User: The surface to cover pairs a short acidic stretch with a neighbouring patch of small and oily side chains, and has a basic residue near one edge. It belongs to a CheW-like domain-containing protein from Nitrospirota, and the binder is a nanobody. Both chains are numbered sequentially from their first residue, not by an antibody scheme.
The target is MAEIDSDVTADVMEVMREEEIRVCLFTMGEDHYAIPVELLTEIIISQRIFPVPTTPPHVLGVINLRGNIVPIVDIRSALSLPRQSTPGQIAILKHNTITLGIVVDHVSEVIGVPVSSVLSMPADAGSQAGKSRSRFLKSIIQRDAGVAALLDVEQIIEEIRLE
The starting nanobody is QVQLVESGGGLVQAGGSLRLSCAASGSTSSIGFMGWYRQAPGKERELVAAILSGSIITYYADSVKGRFTISRDNAKNTVYLQMNSLKPEDTAVYYCAAQTRYSPPAYWGQGTQVTVSS

A model of the two together, with the target as the first chain:
């Protein structure tokens, strides 16, 4: 009995894992956002950001993270959100060889969501509302408890990489 | 502590238009997401359109793209769904939903019937 149940359980769990993505949930303003958990390396609660007089529009500055200079971005204006009024958290992300930090209000939890609950957003088109301001979002994740917007980390990286 | 009241449903001929409204009251300052769901007889409830607190990030189900428009008046805590070029397959009970940044469960309205006759 236990051996048979164990084998069946392993197969079912493997199939369920293949059909889900794992995301880290966080807030900015009143809304919930998500990033794939494999891109998240750490959360920094409080850190002095050294300002850089720069042309990239969303870069607040840099931090020294264990000897590495990491750019810190705030994408709130691109999401039509008010400027951050209280100290938040910094989510350190790594995509390919690029490391960056994103300022968020609060990192909530890591969850698994079915791939079927990830609803693609159309690319920005001048024919509808939601023009350039959705350029940092790729999907809406539908949950029983509402929605979360999945960030497009590649697009954020492109925005800060001017040269 | 959020209450949602839908209005604007009714009977309309195919090709016609309706505008649904959903007014939120209560602890509305923390409302982020607002959206419209629908449930036709014998079918599961589906997300039709969503709008985030910035009032410019929107989502539409494929079946309604180009025909339905969601909009939001944050001063009135009201979300609207303009439904144009209605088809009989749009017949359903339409529900308003809202989510706060604090609460995992969405808040739901009681629903409003939309019936599209051929």
């Amino acid at each position: 009995m236990a051996e048979i149940d164990s084998d069946v359980t392993a197969d079912v769990m493997e199939v369920m894992r293949e059909e889900e993505i794992r995301v880290c949930l966080f807030t900015m303003g009143e809304d919930h956002y998500a990033i794939p958990v494999e891109l998240l390396t750490e959360i920094i609660i409080s850190q002095r950001i050294f300002p850089v007089p720069t042309t990239p529009p969303h870069v607040l500055g840099v931090i020294n993270l264990r000897g590495n200079i990491v750019p810190i971005v705030d994408i709130r204006s691109a999401l039509s959100l008010p400027r951050q009024s209280t100290p938040g958290q910094i989510a350190i992300l790594k995509h390919n060889t690029i490391t960056l930090g994103i300022v968020v209000d609060h990192v909530s939890e890591v969850i698994g969501v079915p791939v079927s609950s990830v609803l693609s957003m159309p690319a920005d088109a001048g024919s509808q509302a939601g023009k350039s301001r959705s350029r940092f979002l790729k999907s809406i994740i539908q949950r029983d408890a509402g929605v979360a917007a999945l960030l497009d980390v590649e697009q954020i990286i492109e925005e800060i990489r001017l040269e | 502590q959020v209450q949602l009241v839908e209005s604007g449903g009714g009977l309309v001929q195919a090709g016609g238009s309706l505008r649904l409204s959903c007014a939120a009251s209560g602890s509305t300052s923390s409302i982020g997401f607002m959206g419209w769901y629908r449930q036709a007889p014998g079918k599961e409830r589906e997300l039709v359109a969503a709008i985030l607190s910035g009032s410019i990030i929107t989502y539409y189900a494929d079946s309604v793209k180009g025909r339905f428009t969601i909009s939001r008046d944050n001063a009135k805590n009201t979300v609207y769904l303009q439904m144009n070029s209605l088809k009989p397959e749009d017949t359903a009970v339409y529900y308003c939903a809202a989510q706060t940044r604090y609460s995992p469960p969405a808040y739901w309205g009681q629903g409003t019937q939309v019936t599209v006759s051929s």
How does it sit there?

Model: A structure prediction model, not a laboratory test, is the source of every structure and every binding effect discussed here. In the modelled complex, the binder's Phe33, Leu52 and Ser53 meet target Asp31, and its Arg101 pairs with target Glu30. Binder Ile56, Ile57 and Tyr59 cover the oily side, around target Leu79, Leu119 and Ile140. This start is the first reference, and a variant replaces it only if predicted to bind better.

User: Take phenylalanine 33 to histidine together with arginine 101 to histidine. Phe33 makes a backbone hydrogen bond to target Asp31 and packs against Gly146 and Val147, while Arg101 forms a salt bridge with Glu30. Is the pair an upgrade?

Model: No, it's a large predicted downgrade. The model finds no placement it trusts, so there are no new contacts to read. Losing arginine's full positive charge opposite Glu30 may contribute, but the two edits can't be separated here.

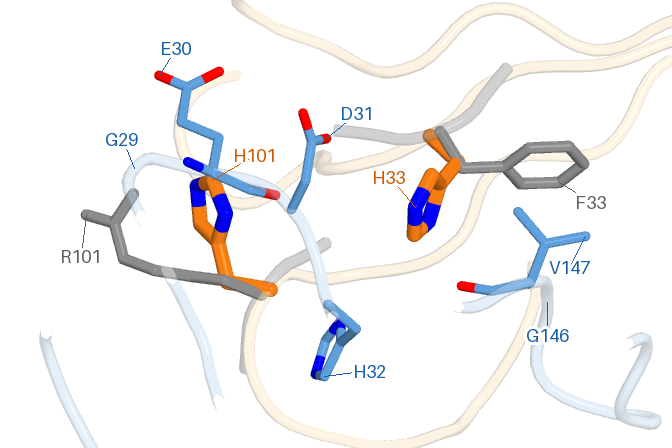
Phenylalanine 33 to histidine and arginine 101 to histidine near target Glu30, Asp31, Gly146 and Val147, with old side chains gray, new ones orange and target residues blue. Throughout, dashed lines are the polar contacts of just the one model drawn; a bond that most other predictions lack is treated as absent in the text.

User: Next, leucine 52 to isoleucine with tyrosine 59 to phenylalanine. Leu52 packs on target Asp31; Tyr59 packs on Leu119 and Ile140. Should I prioritize this variant?

Model: No, deprioritize it; predicted binding falls a long way. Phe59 keeps both of Tyr59's packing contacts, but Ile52 only grazes the target, and binder Ile57 loses its packing on Leu79. The weaker fit at 52 probably matters, though the loss of tyrosine's hydroxyl could too.

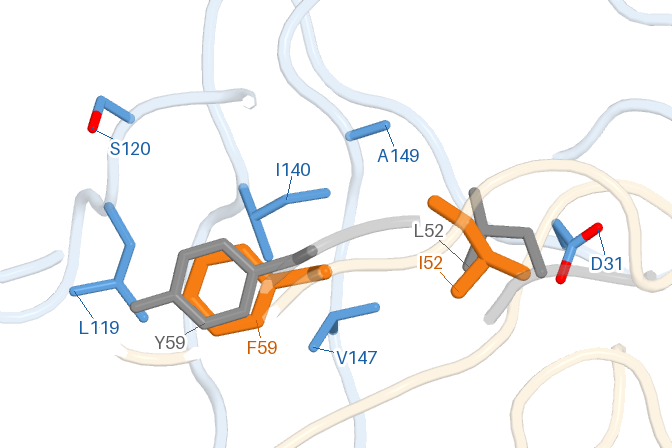
Leucine 52 to isoleucine and tyrosine 59 to phenylalanine, with target Asp31, Leu119, Ile140 and Val147.

User: Compare leucine 52 to lysine with the reference, where Leu52 rests against target Asp31. Which binds more tightly?

Model: The reference, by a wide predicted margin. Lys52 might be expected to pair with the acid, yet the model can't place this variant with confidence. A likely reason is that a charged side chain suits the nearby oily residues poorly.

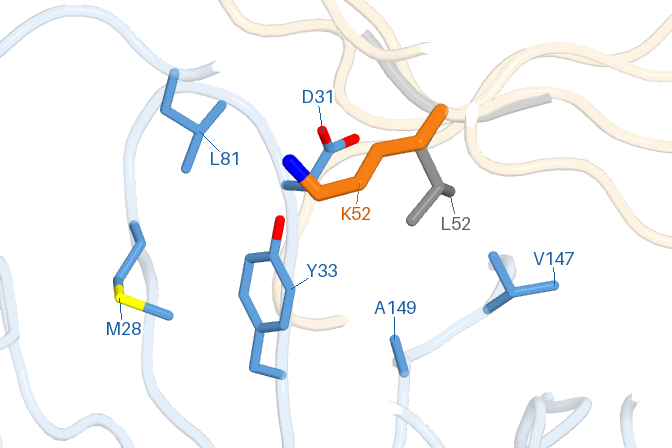
Leucine 52 to lysine, laid onto the earlier design's pose, with target Asp31, Tyr33, Val147 and Ala149.

User: Is tyrosine 59 to serine likely to hurt the interaction? Tyr59 packs on target Leu119 and Ile140.

Model: Yes, it likely hurts it badly. Ser59's side chain gains a hydrogen bond to the backbone of target Ser120 and still touches Ile140, but Leu119 is given up. The whole pose shifts, and Ile56 and Ile57 lose packing on Ser80 and Leu79. Serine is probably too small to fill the space tyrosine leaves.

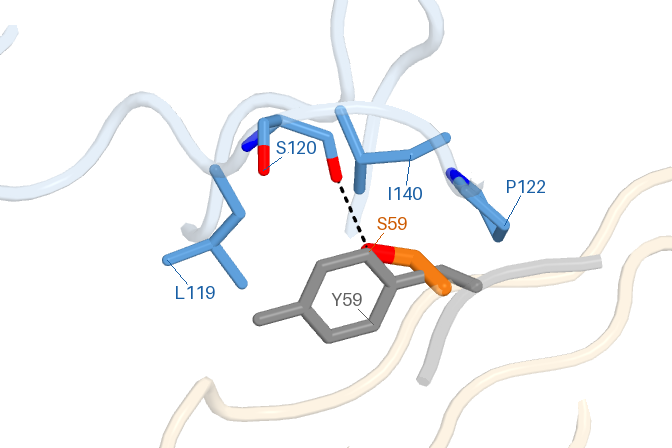
Tyrosine 59 to serine, with target Leu119, Ser120, Pro122 and Ile140.

User: What about leucine 52 to isoleucine alone? Leu52 still packs on Asp31 in the reference. Is it an upgrade?

Model: No, it's a predicted downgrade, though a more moderate one. Ile52 packs on target Val147 instead of Asp31. Binder Ser53 gains a hydrogen bond to Tyr33, while Phe33 loses its backbone bond to Asp31. That lost bond may outweigh the gain.

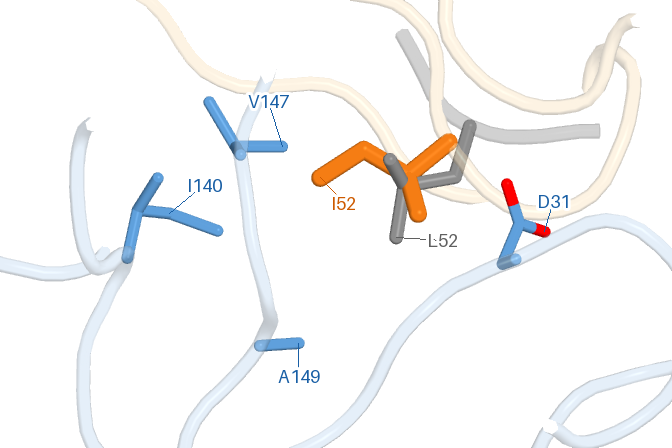
Leucine 52 to isoleucine, with target Asp31, Ile140, Val147 and Ala149.

User: Should I prioritize arginine 101 to serine? Arg101 packs on target Glu30 and forms a salt bridge with it.

Model: No, deprioritize it; binding is predicted to drop sharply. No reliable pose emerges. Serine is short and uncharged, so it can't replace the salt bridge, which is the likely reason.

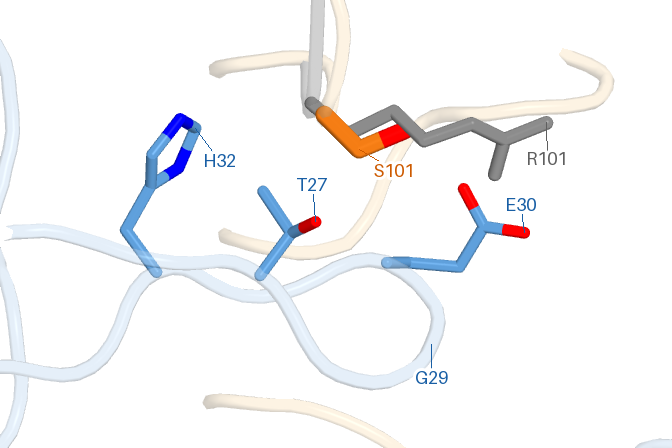
Arginine 101 to serine, with target Thr27, Gly29, Glu30 and His32.

User: Now isoleucine 31 to leucine with leucine 52 to phenylalanine. Ile31 makes only slight contact with target Glu30, and Leu52 packs on Asp31. Which binds more tightly, this variant or the reference?

Model: The variant, according to the prediction, so both edits carry forward into a new reference. Phe52 packs on target Asp31, Tyr33, Ile140, Val147 and Ala149, although Ile56 and Ile57 lose packing on Ser80 and Leu79. Leu31 touches Glu30 as lightly as before. The larger aromatic ring at 52 is the likelier source of the gain, but the pair was only modelled together.

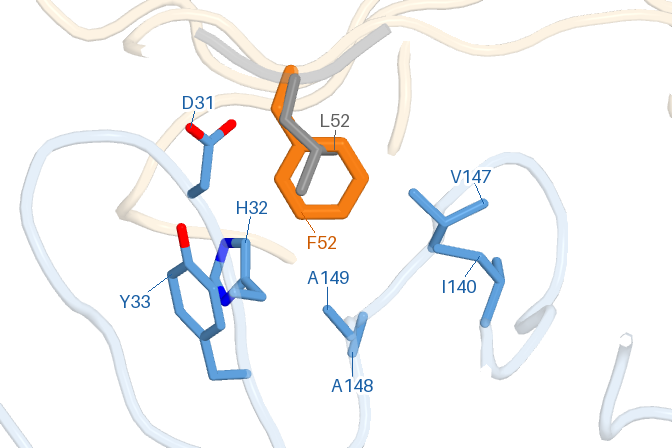
Leucine 52 to phenylalanine, with target Asp31, Tyr33, Ile140, Val147 and Ala149.

User: On that new reference, consider glycine 54 to glutamate with threonine 100 to tyrosine. Gly54 gives a backbone hydrogen bond to target Asp31, and Thr100 gives one to His32. Is this likely to hurt the interaction?

Model: Yes, severely, by the model's estimate. Glu54 brings a negative charge close to target Glu30, and Tyr100 makes only glancing contact with His32. Both backbone bonds disappear. Repulsion between like charges is a plausible cause, but the share owed to each edit is unknown.

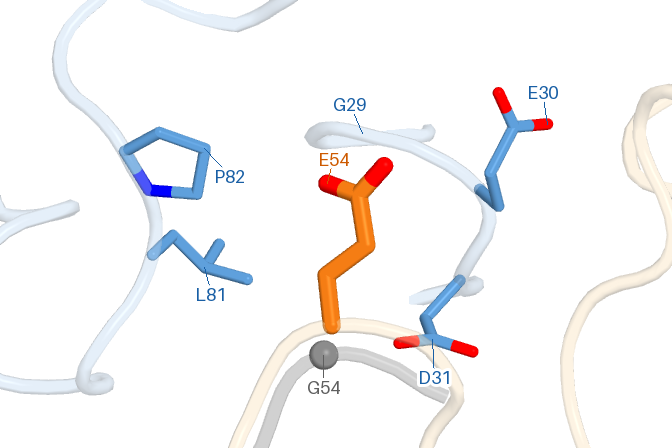
Glycine 54 to glutamate, with target Gly29, Glu30, Asp31 and Leu81.

User: Is arginine 101 to tyrosine an upgrade? Arg101 still holds its salt bridge to target Glu30.

Model: No, it's a large predicted downgrade, and the model is unsure where the binder sits. Tyrosine offers size and a ring but no positive charge, which probably leaves Glu30 without its partner.

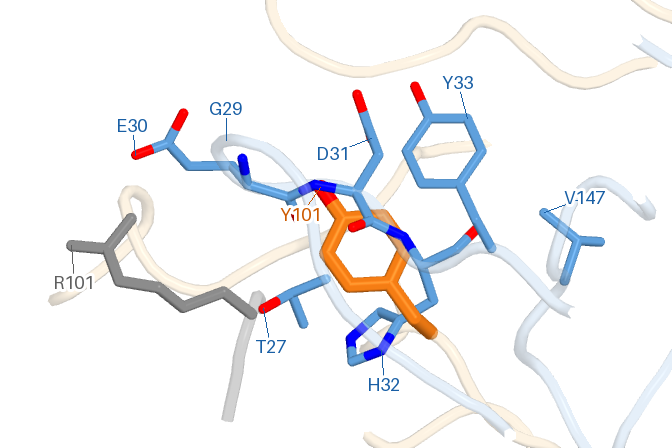
Arginine 101 to tyrosine, laid onto the earlier design's pose, with target Glu30, Asp31, His32 and Tyr33.

User: Should I prioritize glutamine 99 to arginine? Gln99 packs on target His32 and Gly146, and its side chain hydrogen-bonds to the backbone of Val147.

Model: No, deprioritize it; predicted binding falls steeply. Arg99's side chain bonds to the backbone of Ala145 instead, and the packing on His32 and Gly146 goes. Neighbouring Thr100 also loses its backbone bond to His32. Arginine is longer and charged, so it probably can't settle where glutamine does.

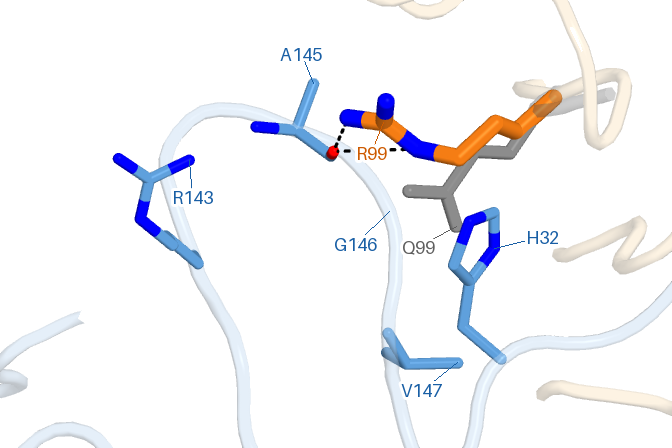
Glutamine 99 to arginine, with target His32, Ala145, Gly146 and Val147.

User: Compare isoleucine 56 to valine with the reference, where Ile56 packs on target Arg133. Which binds more tightly?

Model: Neither; they look equivalent in the prediction, so the reference stays. Val56 packs on Arg133 and also on Ser80. Valine is only slightly smaller and just as oily, which likely explains the tolerance.

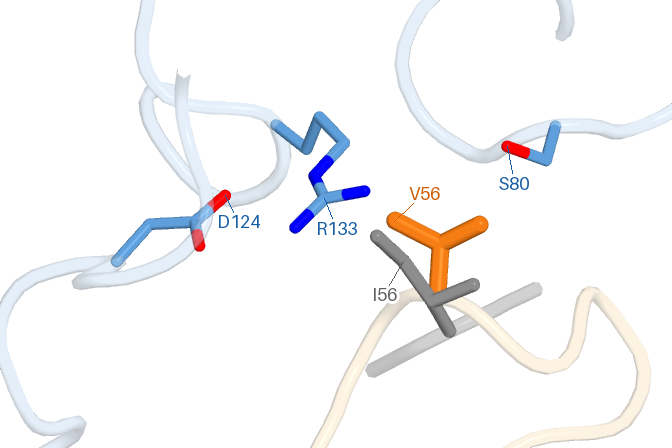
Isoleucine 56 to valine, with target Ser80, Asp124 and Arg133.

User: Is leucine 31 to serine with isoleucine 57 to tyrosine likely to hurt? Leu31 barely meets target Glu30, and Ile57 packs on Leu137.

Model: Yes, the expected harm is large. Tyr57 does gain local contacts: side-chain hydrogen bonds to the backbone of target Ala78 and Leu79, plus packing on Leu79 and Leu137. Elsewhere, Phe52 lets go of Tyr33 and Ala149, and Arg101 loses its salt bridge with Glu30. Those losses probably cost more, but neither edit can be blamed alone.

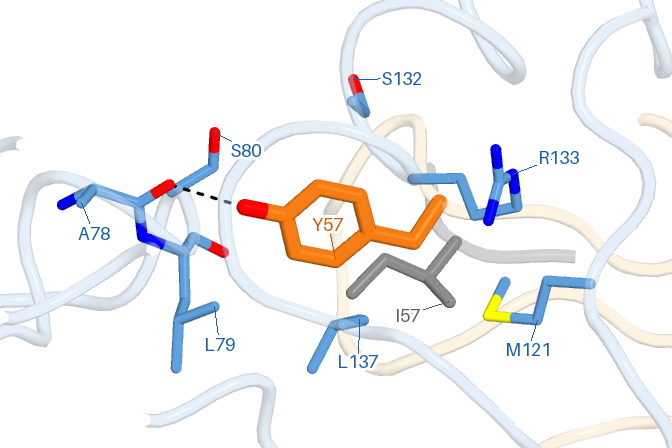
Isoleucine 57 to tyrosine, with target Ala78, Leu79, Arg133 and Leu137.

User: Is glycine 32 to proline an upgrade? Gly32 has only faint contact with target Glu30 and Asp31.

Model: No, it's a large predicted downgrade, with no dependable pose. So few contacts at Gly32 don't explain it. Proline is much more rigid than glycine, so the loop may be unable to keep its shape.

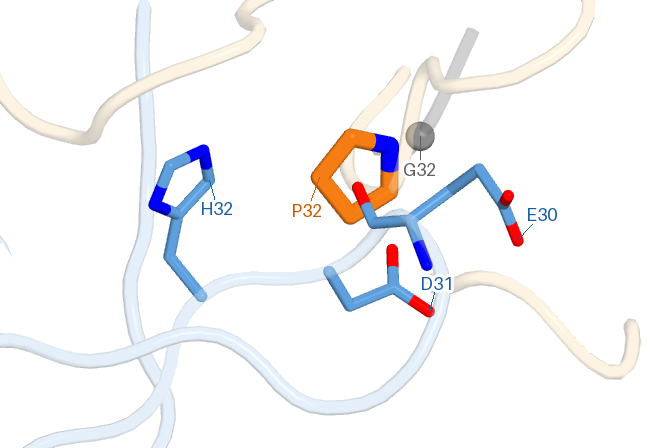
Glycine 32 to proline, laid onto the earlier design's pose, with target Glu30, Asp31 and His32.

User: Should I prioritize tyrosine 59 to leucine with arginine 101 to glutamine? Tyr59 packs on target Leu119 and Ile140, and Arg101 is salt-bridged to Glu30.

Model: No, deprioritize it; binding is predicted to fall heavily, and the pose can't be trusted. Glutamine is polar but uncharged, so the lost salt bridge is a likely contributor. What leucine does at 59 stays hidden.

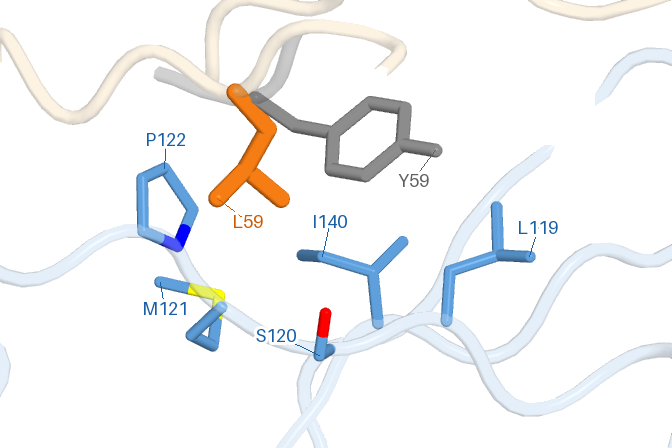
Tyrosine 59 to leucine, laid onto the earlier design's pose, with target Leu119, Ser120, Pro122 and Ile140.

User: Compare glutamine 99 to serine with the reference. Gln99 contacts target His32 and Gly146 and bonds to the backbone of Val147. Which is tighter?

Model: The reference, by a large predicted margin. The model reaches no firm placement for the variant. Serine is polar too, but probably too short to do glutamine's job.

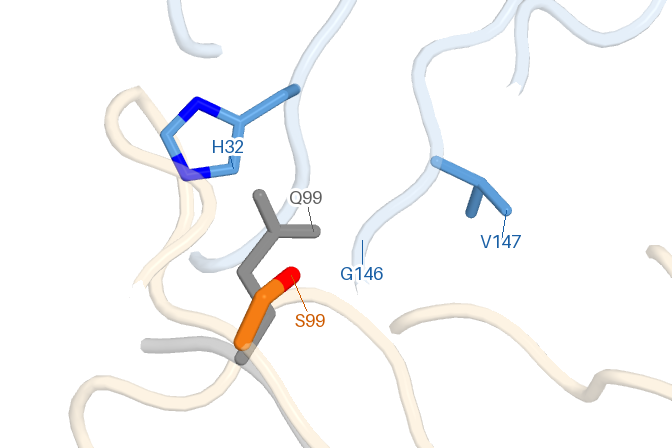
Glutamine 99 to serine, laid onto the earlier design's pose, with target His32, Gly146 and Val147.

User: Is phenylalanine 33 to tyrosine with serine 53 to threonine likely to hurt? Phe33 has its backbone bond to target Asp31 and packs on Gly146 and Val147; Ser53 bonds to Asp31 through both backbone and side chain.

Model: Yes, it likely does, to a moderate degree. Oddly, the old contacts at both positions survive. Tyr33 adds a side-chain bond to the backbone of Ala145 and packing there, and Thr53 adds packing on Glu30. Phe52 loses Tyr33 of the target, but the contacts don't clearly explain the result.

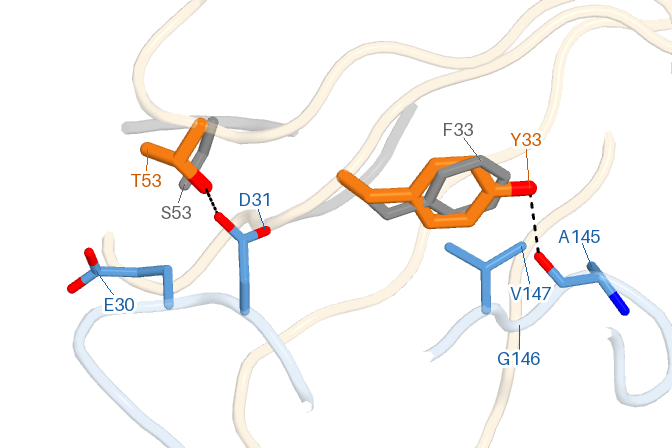
Phenylalanine 33 to tyrosine and serine 53 to threonine, with target Glu30, Asp31, Ala145 and Val147.

User: And phenylalanine 33 to threonine alone, starting from the same Phe33 contacts? Is it an upgrade?

Model: Yes, it's a predicted upgrade, and Thr33 joins the reference. It keeps the backbone bond to target Asp31, adds a side-chain bond to the same residue, and still packs on Val147, though not on Gly146. A small polar side chain probably suits this spot beside an acid.

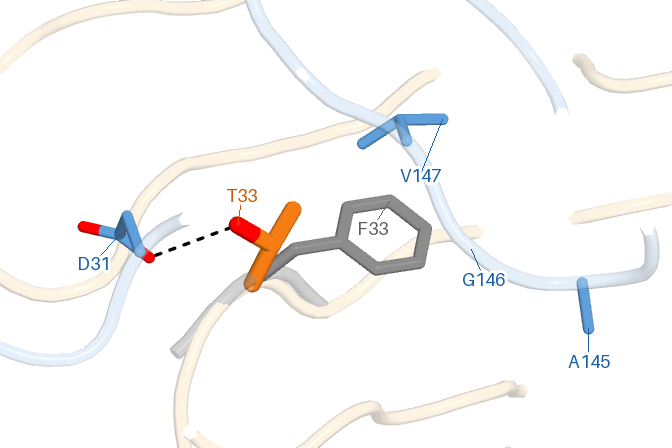
Phenylalanine 33 to threonine, with target Asp31, Ala145, Gly146 and Val147.

User: On this reference, should I prioritize serine 30 to threonine with tyrosine 59 to serine? Ser30 hardly meets target Glu30; Tyr59 packs on Leu119, Pro122 and Ile140.

Model: No, deprioritize it; binding is predicted to fall, though not drastically. Thr30 changes little, while Ser59 keeps only Ile140. The lost packing at 59 is the likelier cause, as serine is so much smaller.

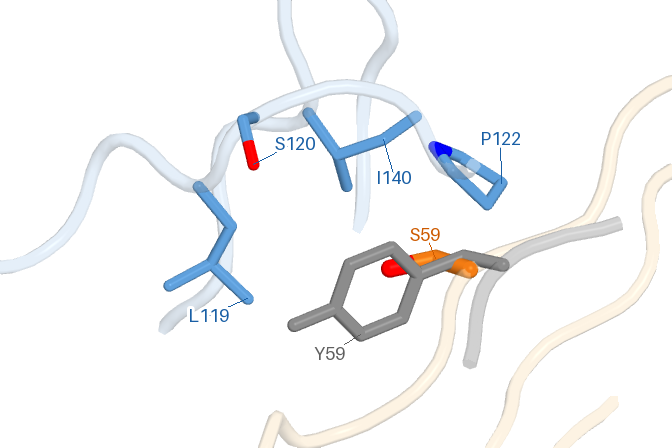
Tyrosine 59 to serine, with target Leu119, Ser120, Pro122 and Ile140.

User: Which design ends up best overall?

Model: The one carrying Leu31, Thr33 and Phe52, which is predicted to bind better than the start, in a confident modelled pose.
Its sequence is QVQLVESGGGLVQAGGSLRLSCAASGSTSSLGTMGWYRQAPGKERELVAAIFSGSIITYYADSVKGRFTISRDNAKNTVYLQMNSLKPEDTAVYYCAAQTRYSPPAYWGQGTQVTVSS

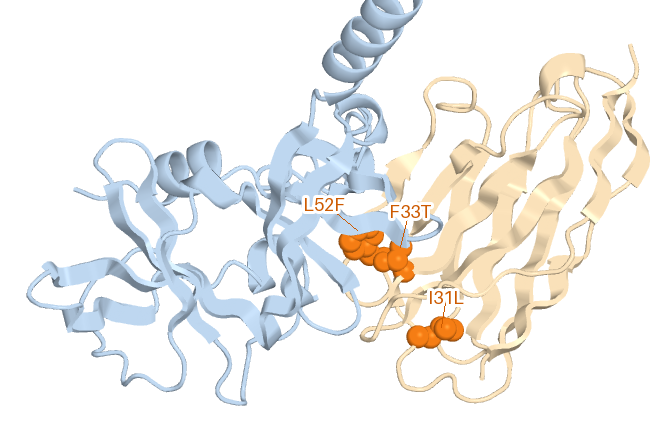
The whole final complex, target pale blue and binder pale orange, with side chains that differ from the start shown as orange spheres.

User: So what does this target want from a binder?

Model: The predictions favor an arginine at 101 to answer target Glu30: serine and tyrosine each fail there alone, and histidine and glutamine fail in combinations. They favor glutamine at 99, where both a shorter and a longer, charged side chain do badly. At 52 they favor a broad aromatic over isoleucine or lysine, with the caveat that Phe52 arrived alongside Leu31.

Position 33 seems to want something small and polar that can bond to Asp31; tyrosine and histidine do worse, though only in pairs. Position 59 favors tyrosine's bulk over serine, while phenylalanine and leucine remain unresolved. Position 56 just needs a modest oily side chain.

What to avoid is a proline at 32 and, more tentatively, a negative charge at 54, close to the target's own acids. New local contacts are also no guarantee: Tyr57 and Arg99 both gain hydrogen bonds in variants predicted to bind far worse.